Designing a minibinder against the quinol monooxygenase YgiN

The binder covers a stretch of beta sheet, with the neighbouring loops and the end of a helix, on the quinol monooxygenase YgiN from Rhodobacterales. This surface mixes exposed hydrophobic side chains with polar and charged ones.

Target sequence: MSAVQLTGRMTAPPERCDEVRAAMDEHIRLTRAEAGCLFFELRETEDGVFEVSELFQSRAAFDAHQTRTRASAWFRITGDLPRDYDVADL

Starting binder, a helical design of 88 residues: DEEIFERYKDRIQELFDEVMREVRKERRGGGEALQRAFREFLIAIFEYWKELGNIEIAERVADVLKKQFRKDIKDIDKIVEEVKEKFR

Predicted structure:
Amino acid sequence: MSAVQLTGRMTAPPERCDEVRAAMDEHIRLTRAEAGCLFFELRETEDGVFEVSELFQSRAAFDAHQTRTRASAWFRITGDLPRDYDVADL
Amino acid sequence: DEEIFERYKDRIQELFDEVMREVRKERRGGGEALQRAFREFLIAIFEYWKELGNIEIAERVADVLKKQFRKDIKDIDKIVEEVKEKFR
């Protein structure tokens, strides 16, 4: 079974940053608690630049994560923001 | 195996958090503490997939991490190769 690793960044304009910041901790907590999540990191590295690095033990685990995320408050807040992610099937 | 995953998941996440703390402290990259943290993180990743019988996945994870941290970690190619060799 392939592991799945995702790295990348999301950007938010200044007027959206406070709501993104307020939503990060719960998204991190929920993601790290998901089955198959080996590590997950989400940090604001510059004002309005949010970088992610994550590793899931399988494609099924990653797909379940994506399904939960699309239904989450995190996605309702951030889903329209520009993203540049690389996904590796390993 | 869910049992093997449960034994490793908290440790792997904690070691990654330590790598990220060292990256932010150094600002310049390449510090010895950062190199040690990254090595320990990779070792845990390799131990995990070794227990699952698929060390090749750990090698691919290491290659992605090498790309991710290229600008942060001095001698990262050497560190990755040393860990790969440890598990051959």

The target's strands present hydrophobic Leu38, Phe39 and Leu55 alongside Gln5, Glu41, Arg43 and Ser53. Its helix supplies Arg32, and its loops Ala3, Gln57 and the terminal Leu90. All structures and binding outcomes here come from computation, not measurement. Each variant is built on and compared with the baseline, the best design so far, and substitutions are always in the binder.

1. What does Phe5Val do in the first helix? Prediction: The modelled interaction gets weaker. The phenylalanine ring lies against target Gly36, Cys37, Leu38 and Gln57, whereas valine reaches only Gln57. Binder Lys9 gains hydrogen bonds to the target backbone at Arg32 and Glu34, but these apparently do not repay the lost packing. The starting design remains the baseline.

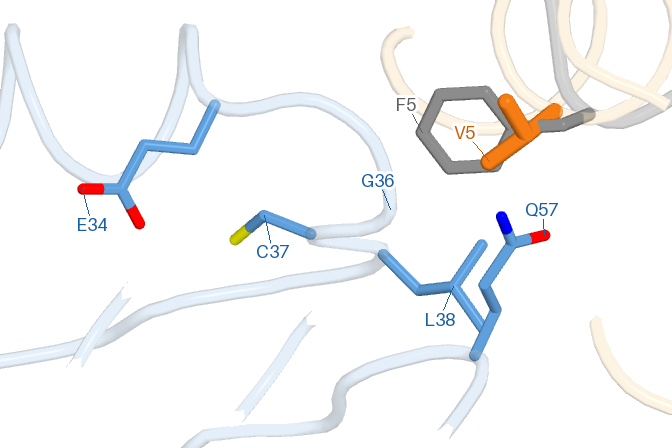
Phe5Val, with the old side chain in gray, the new one in orange, and target residues including Gly36, Leu38 and Gln57 in blue. The close-ups each come from a single predicted structure, whose polar contacts are dashed; the text goes by what most predictions agree on, which may be fewer bonds.

2. How does Ile57Gln fare in the third helix? Prediction: Computed binding goes down, so isoleucine stays. Ile57 rests against target Leu90, while glutamine leans on target Ala3 and hydrogen bonds to the backbone of both residues. Binder Ile12 also loses target Phe39, though other contacts form along the third helix. A hydrophobic side chain may be worth more here than hydrogen bonds that compete with water.

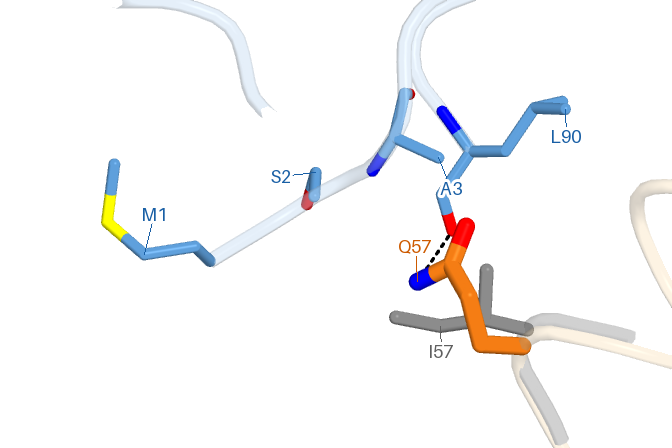
Ile57Gln beside target Met1, Ser2, Ala3 and Leu90.

3. What about Ile57Val at the same position? Prediction: Computed binding is essentially unchanged. Valine is a carbon smaller but still branched and hydrophobic, and it keeps the contact with target Leu90. This suggests that nonpolar character matters more here than exact size. The baseline retains Ile57.

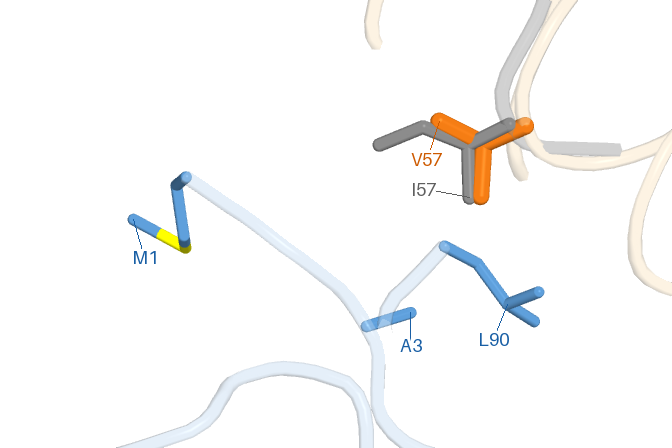
Ile57Val with target Met1, Ala3 and Leu90.

4. What follows from Ile12Val + Val61Thr? Prediction: The modelled interaction gets much weaker, and neither is kept. In the first helix, Val12 still meets target Leu38 and Phe39. In the third, Val61 sits against target Leu55 and Leu90, which threonine only grazes, and binder Trp49 loses target Leu38 and Leu55. A hydroxyl among leucines is a plausible cause, although the two substitutions are not tested separately.

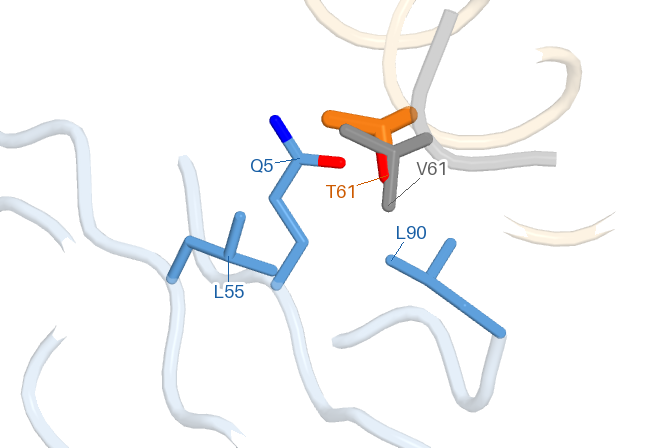
Val61Thr near target Gln5, Leu55 and Leu90.

5. How does the design respond to Val61Tyr? Prediction: It comes out far behind in the prediction, and Val61 stays. The binder cannot be placed reliably on the target, so there are no new contacts to interpret. Tyrosine may simply be too bulky for the space valine fills against target Leu55 and Leu90.

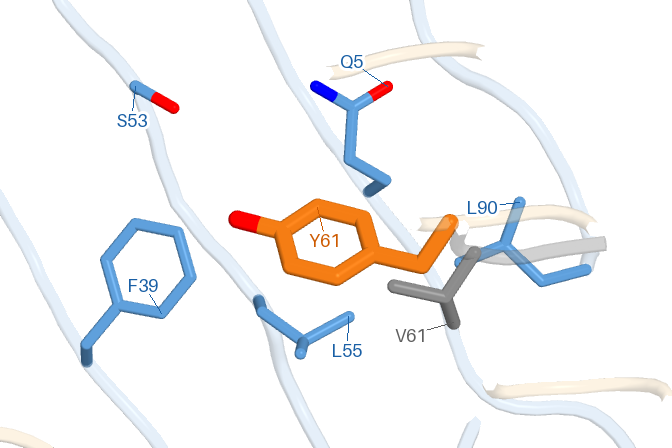
Val61Tyr with target Phe39, Ser53, Leu55 and Leu90.

6. What is the effect of Gln13Ile + Gln68Ser? Prediction: Computed binding drops sharply, and both glutamines stay. Gln13, in the first helix, lies against target Arg32 and Phe39 and hydrogen bonds to Arg32 and the Phe40 backbone. Isoleucine's side chain cannot form such bonds and merely brushes target Arg32 and Cys37. Ser68 preserves the third helix's hydrogen bond to target Ser53, so suspicion falls on position 13, without proof.

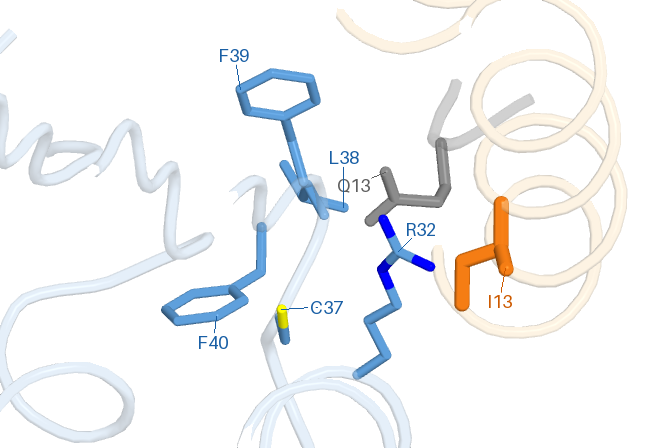
Gln13Ile among target Arg32, Cys37, Phe39 and Phe40.

7. Where does Glu2Arg + Phe5Val + Glu6Leu + Trp49Phe leave the design? Prediction: The modelled interaction gets stronger, and all four enter the baseline. Arg2 lightly touches target Ala35, Val5 keeps only target Gln57, and Leu6, like the glutamate before it, has no lasting partner. In the second helix, Phe49 retains target Ala3 but gives up tryptophan's contacts with Leu38 and Leu55. Binder Lys9 gains a hydrogen bond to the backbone of target Arg32. These contacts do not readily explain the gain. Since Phe5Val alone is predicted to be harmful, the other substitutions presumably offset it or alter its effect.

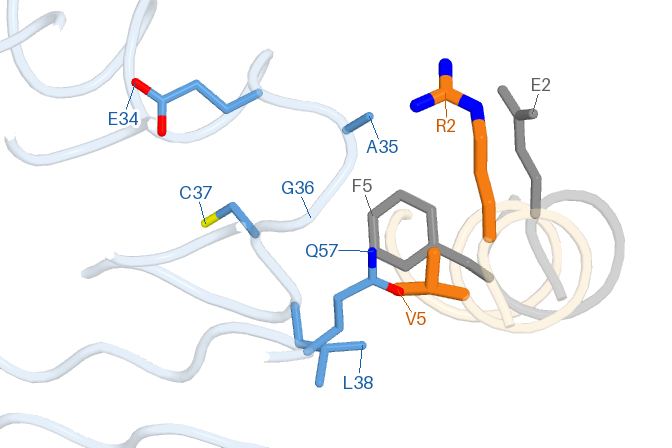
Phe5Val and Glu2Arg beside target Ala35, Gly36, Leu38 and Gln57.

8. What happens with Arg24Met + Arg60Met? Prediction: Computed binding falls a long way, and the binder adopts a different pose. Arg60, in the third helix, lies along target Leu90 and hydrogen bonds to its backbone, whereas Met60 ends up at target Gly36, Leu38 and Gln57. Position 24 moves from the fringe of target Glu41 and Arg43 to that of Asp86. One or both arginines may help orient the binder, and both are retained.

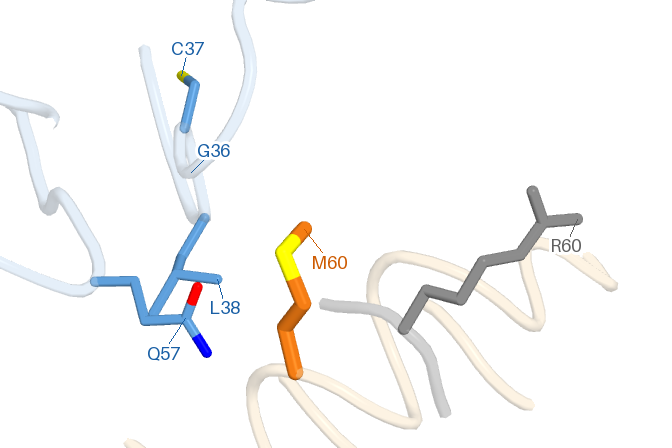
Arg60Met near target Gly36, Leu38 and Gln57, with the old binder overlaid on the new pose.

9. What does Val64Ala + Asp72Asn do in the third helix? Prediction: Computed binding goes up, making this the new baseline. Position 64 trades target Gln5 for Leu90, while position 72 stays clear of the target. Binder Arg24, Tyr48 and Ile57 gain packing against target Arg43, Gln57 and Ala3, respectively, though a few other contacts lapse. Alanine may let the helix settle closer, or removing a negative charge may suit this acidic target; the pair cannot tell us which.

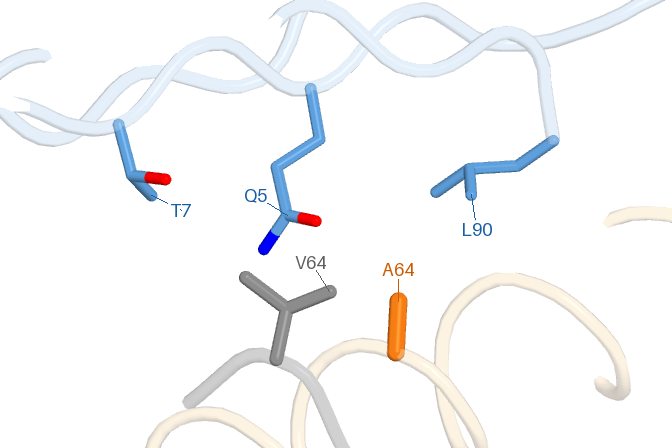
Val64Ala with target Gln5, Thr7 and Leu90.

10. How does Phe16Tyr + Tyr48Phe + Arg60Gln + Ala64Phe compare? Prediction: The set is predicted to be very harmful and is dropped. Tyr16 adds a hydrogen bond to target Glu41, but Phe48 loses one to target Gln57, and Gln60 loses those to the backbone of target Met1 and Leu90. Phe64 leaves Leu90 and spreads over target Gln5, Leu6, Thr7, Asp86 and Ala88, while binder Ile57 loses target Met1 and Ala3. The large ring may wedge the third helix away, though the missing hydrogen bonds could also matter.

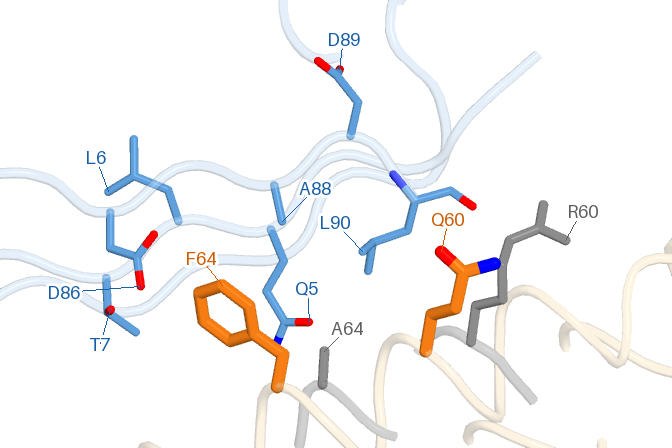
Ala64Phe and Arg60Gln with target Gln5, Thr7, Asp86, Ala88 and Leu90.

11. What comes of Tyr48Leu in the second helix? Prediction: This variant comes out ahead in the prediction and becomes the baseline. Leucine keeps the contact with target Leu38 while giving up tyrosine's packing and hydrogen bond with target Gln57. Binder Val5 and Leu52 now meet Gln57, and Leu6 reaches target Ala35. The smaller hydrophobic side chain seems to let its neighbours close in.

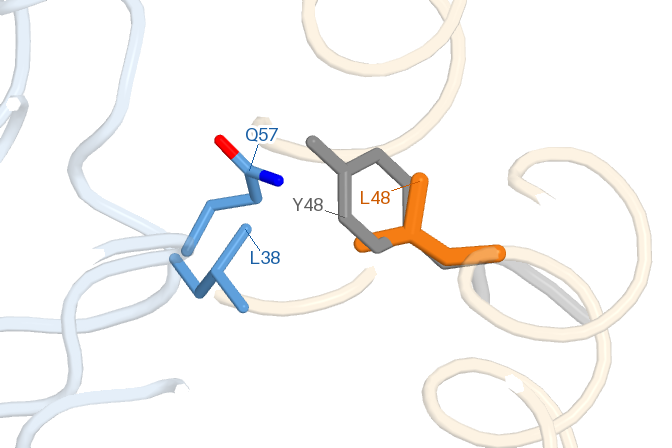
Tyr48Leu beside target Leu38 and Gln57.

12. What is the result of Asp17Glu + Arg60Leu? Prediction: The modelled interaction weakens, leaving the baseline as it is. Glu17 preserves the first helix's salt bridge to target Arg32. Leu60 still touches target Leu90 but cannot reproduce arginine's hydrogen bond to its backbone. That loss is the likelier explanation, although a cost from the longer acid cannot be excluded.

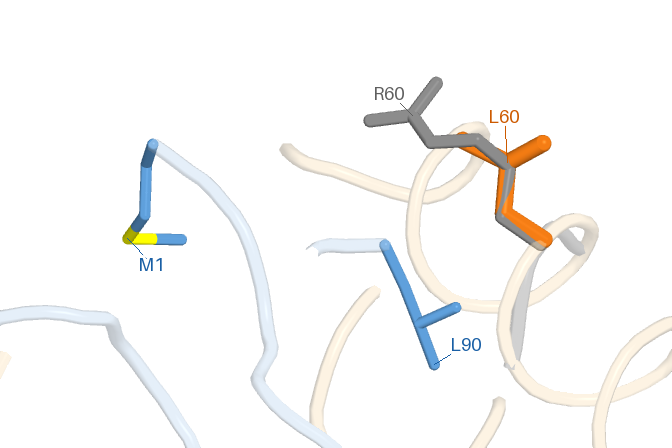
Arg60Leu near target Met1 and Leu90.

13. What does Phe16Tyr do by itself? Prediction: It is predicted to be harmless, with no clear gain, so Phe16 stays. The ring still covers target Phe39 and Glu41, and its hydroxyl bonds to target Glu41 and Ser53, while binder Met20 loses Glu41. The new bonds may only just repay the cost of taking polar groups out of water. This substitution alone is therefore unlikely to explain variant 10.

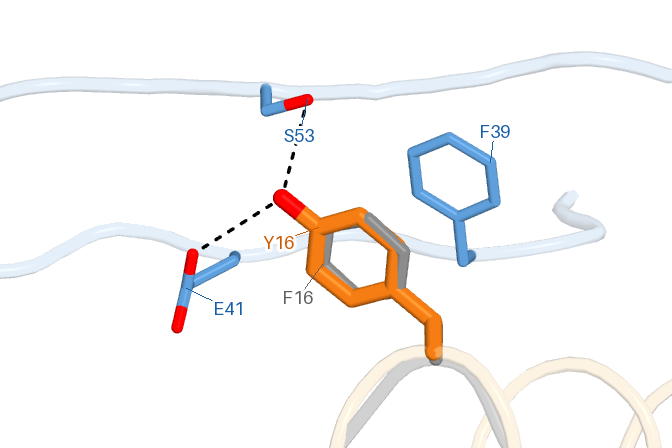
Phe16Tyr with target Phe39, Glu41 and Ser53.

14. How does Phe49Ala fare in the second helix? Prediction: Computed binding goes down steeply, and Phe49 is kept. In the current baseline the ring rests on target Leu38 and Gln57. Alanine reaches neither, and binder Leu52 loses Gln57 too. Although the step from tryptophan to phenylalanine is accommodated in variant 7, a methyl group appears too small to cover this patch.

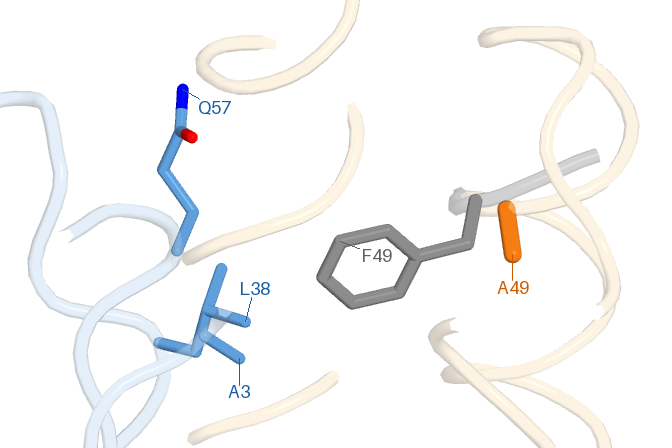
Phe49Ala beside target Ala3, Leu38 and Gln57.

15. What happens with Arg2Lys + Ile12Asn in the first helix? Prediction: The pair lands far behind in the prediction and is discarded. Lys2 loses a faint contact with target Ala35, and Asn12 only skims target Leu38, where isoleucine sits firmly. The main-chain hydrogen bond between binder Gln13 and Leu38 also disappears. A polar amide facing a hydrophobic side chain is the more probable cause, though it is not isolated.

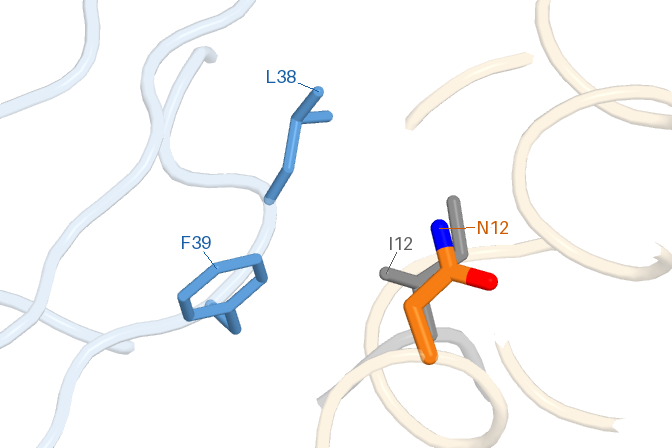
Ile12Asn near target Leu38 and Phe39.

16. What about Ile12Leu? Prediction: The substitution is predicted to be harmful, so Ile12 remains. Leucine still contacts target Leu38, yet binder Gln13 again loses its main-chain bond to that residue. Binder Leu6 and Phe49 also part from target Ala35 and Gln57, respectively, despite gains at binder Lys9 and Phe16. Hydrophobicity alone seems insufficient, and isoleucine's branching may seat the helix more snugly.

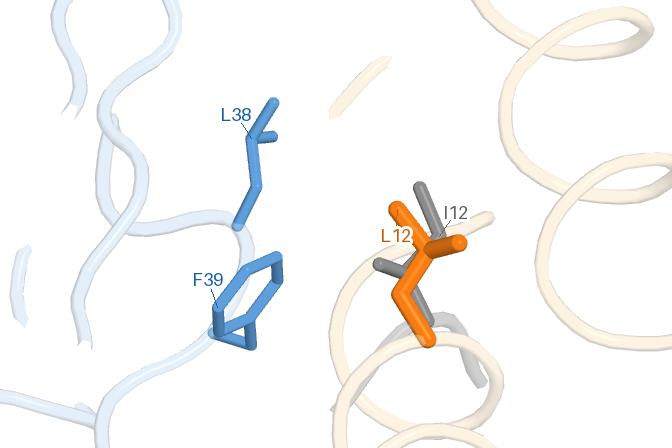
Ile12Leu with target Leu38 and Phe39.

17. What is the effect of Phe41Asp + Ile57Val? Prediction: The modelled interaction becomes far weaker, and neither is carried forward. In the second helix, Phe41 meets target Phe39, which aspartate does not engage. Val57 loses isoleucine's contacts with target Met1 and Ala3, and binder Leu48 and Phe49 come off target Leu38. Ile57Val is neutral on an earlier baseline, which points to the exchange of an aromatic ring for a charge as the probable main cost.

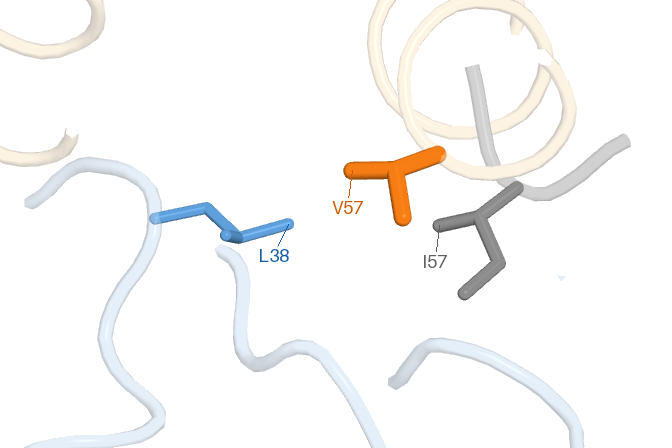
Ile57Val and target Leu38, with the old binder overlaid on the new pose.

18. How does the design respond to Phe49Tyr? Prediction: Computed binding holds about level, and the baseline keeps Phe49. Tyrosine stays against target Gln57 and adds a hydrogen bond to its backbone, but no longer rests on target Leu38. The exchange appears roughly even, consistent with either ring supplying the bulk that alanine lacks.

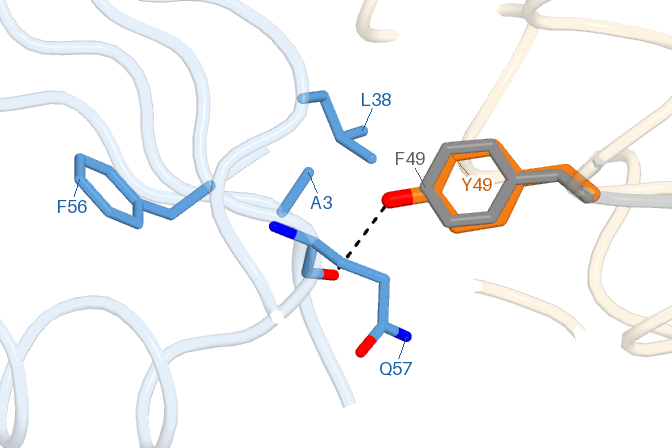
Phe49Tyr among target Ala3, Leu38, Phe56 and Gln57.

The best design overall is variant 11, which carries Glu2Arg + Phe5Val + Glu6Leu + Tyr48Leu + Trp49Phe + Val64Ala + Asp72Asn. It comes out far ahead of the starting binder in the prediction, and its interface is modelled with confidence.

Final sequence: DREIVLRYKDRIQELFDEVMREVRKERRGGGEALQRAFREFLIAIFELFKELGNIEIAERVADALKKQFRKNIKDIDKIVEEVKEKFR

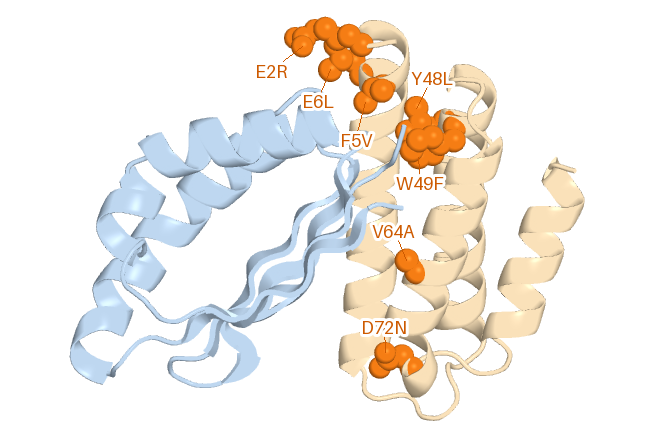
The final complex, with the target in pale blue, the binder in pale orange and the side chains that differ from the start as orange spheres.

What does this target want from a binder? The predictions favor closely fitted hydrophobic cover for its sheet. Binder Ile12, Leu48 and Phe49 surround target Leu38, binder Phe16, Phe41 and Leu65 meet target Phe39, and binder Val61 sits against target Leu55 and Leu90. Shape counts, with isoleucine preferred to leucine at 12 and leucine to tyrosine at 48. Positions 16 and 49 accept phenylalanine or tyrosine, and 57 suits a branched nonpolar residue.

Around that core, the favored designs keep their polar anchors. Binder Gln13 and Asp17 hold target Arg32, with Gln13 also bonding to the strand's backbone. Binder Arg60 bonds to the backbone of target Leu90, and binder Gln68 to target Gln5 and Ser53. These positions change only in combinations, so their individual worth is uncertain.

The predictions argue directly against tyrosine at 61, alanine at 49 and glutamine at 57. More tentatively, they disfavor polar or charged residues at 12, 41 and 61, a large ring at 64, and the loss of Gln13 or Arg60. Extra hydrogen bonds do not by themselves raise computed binding, which appears to depend on keeping the hydrophobic core well seated.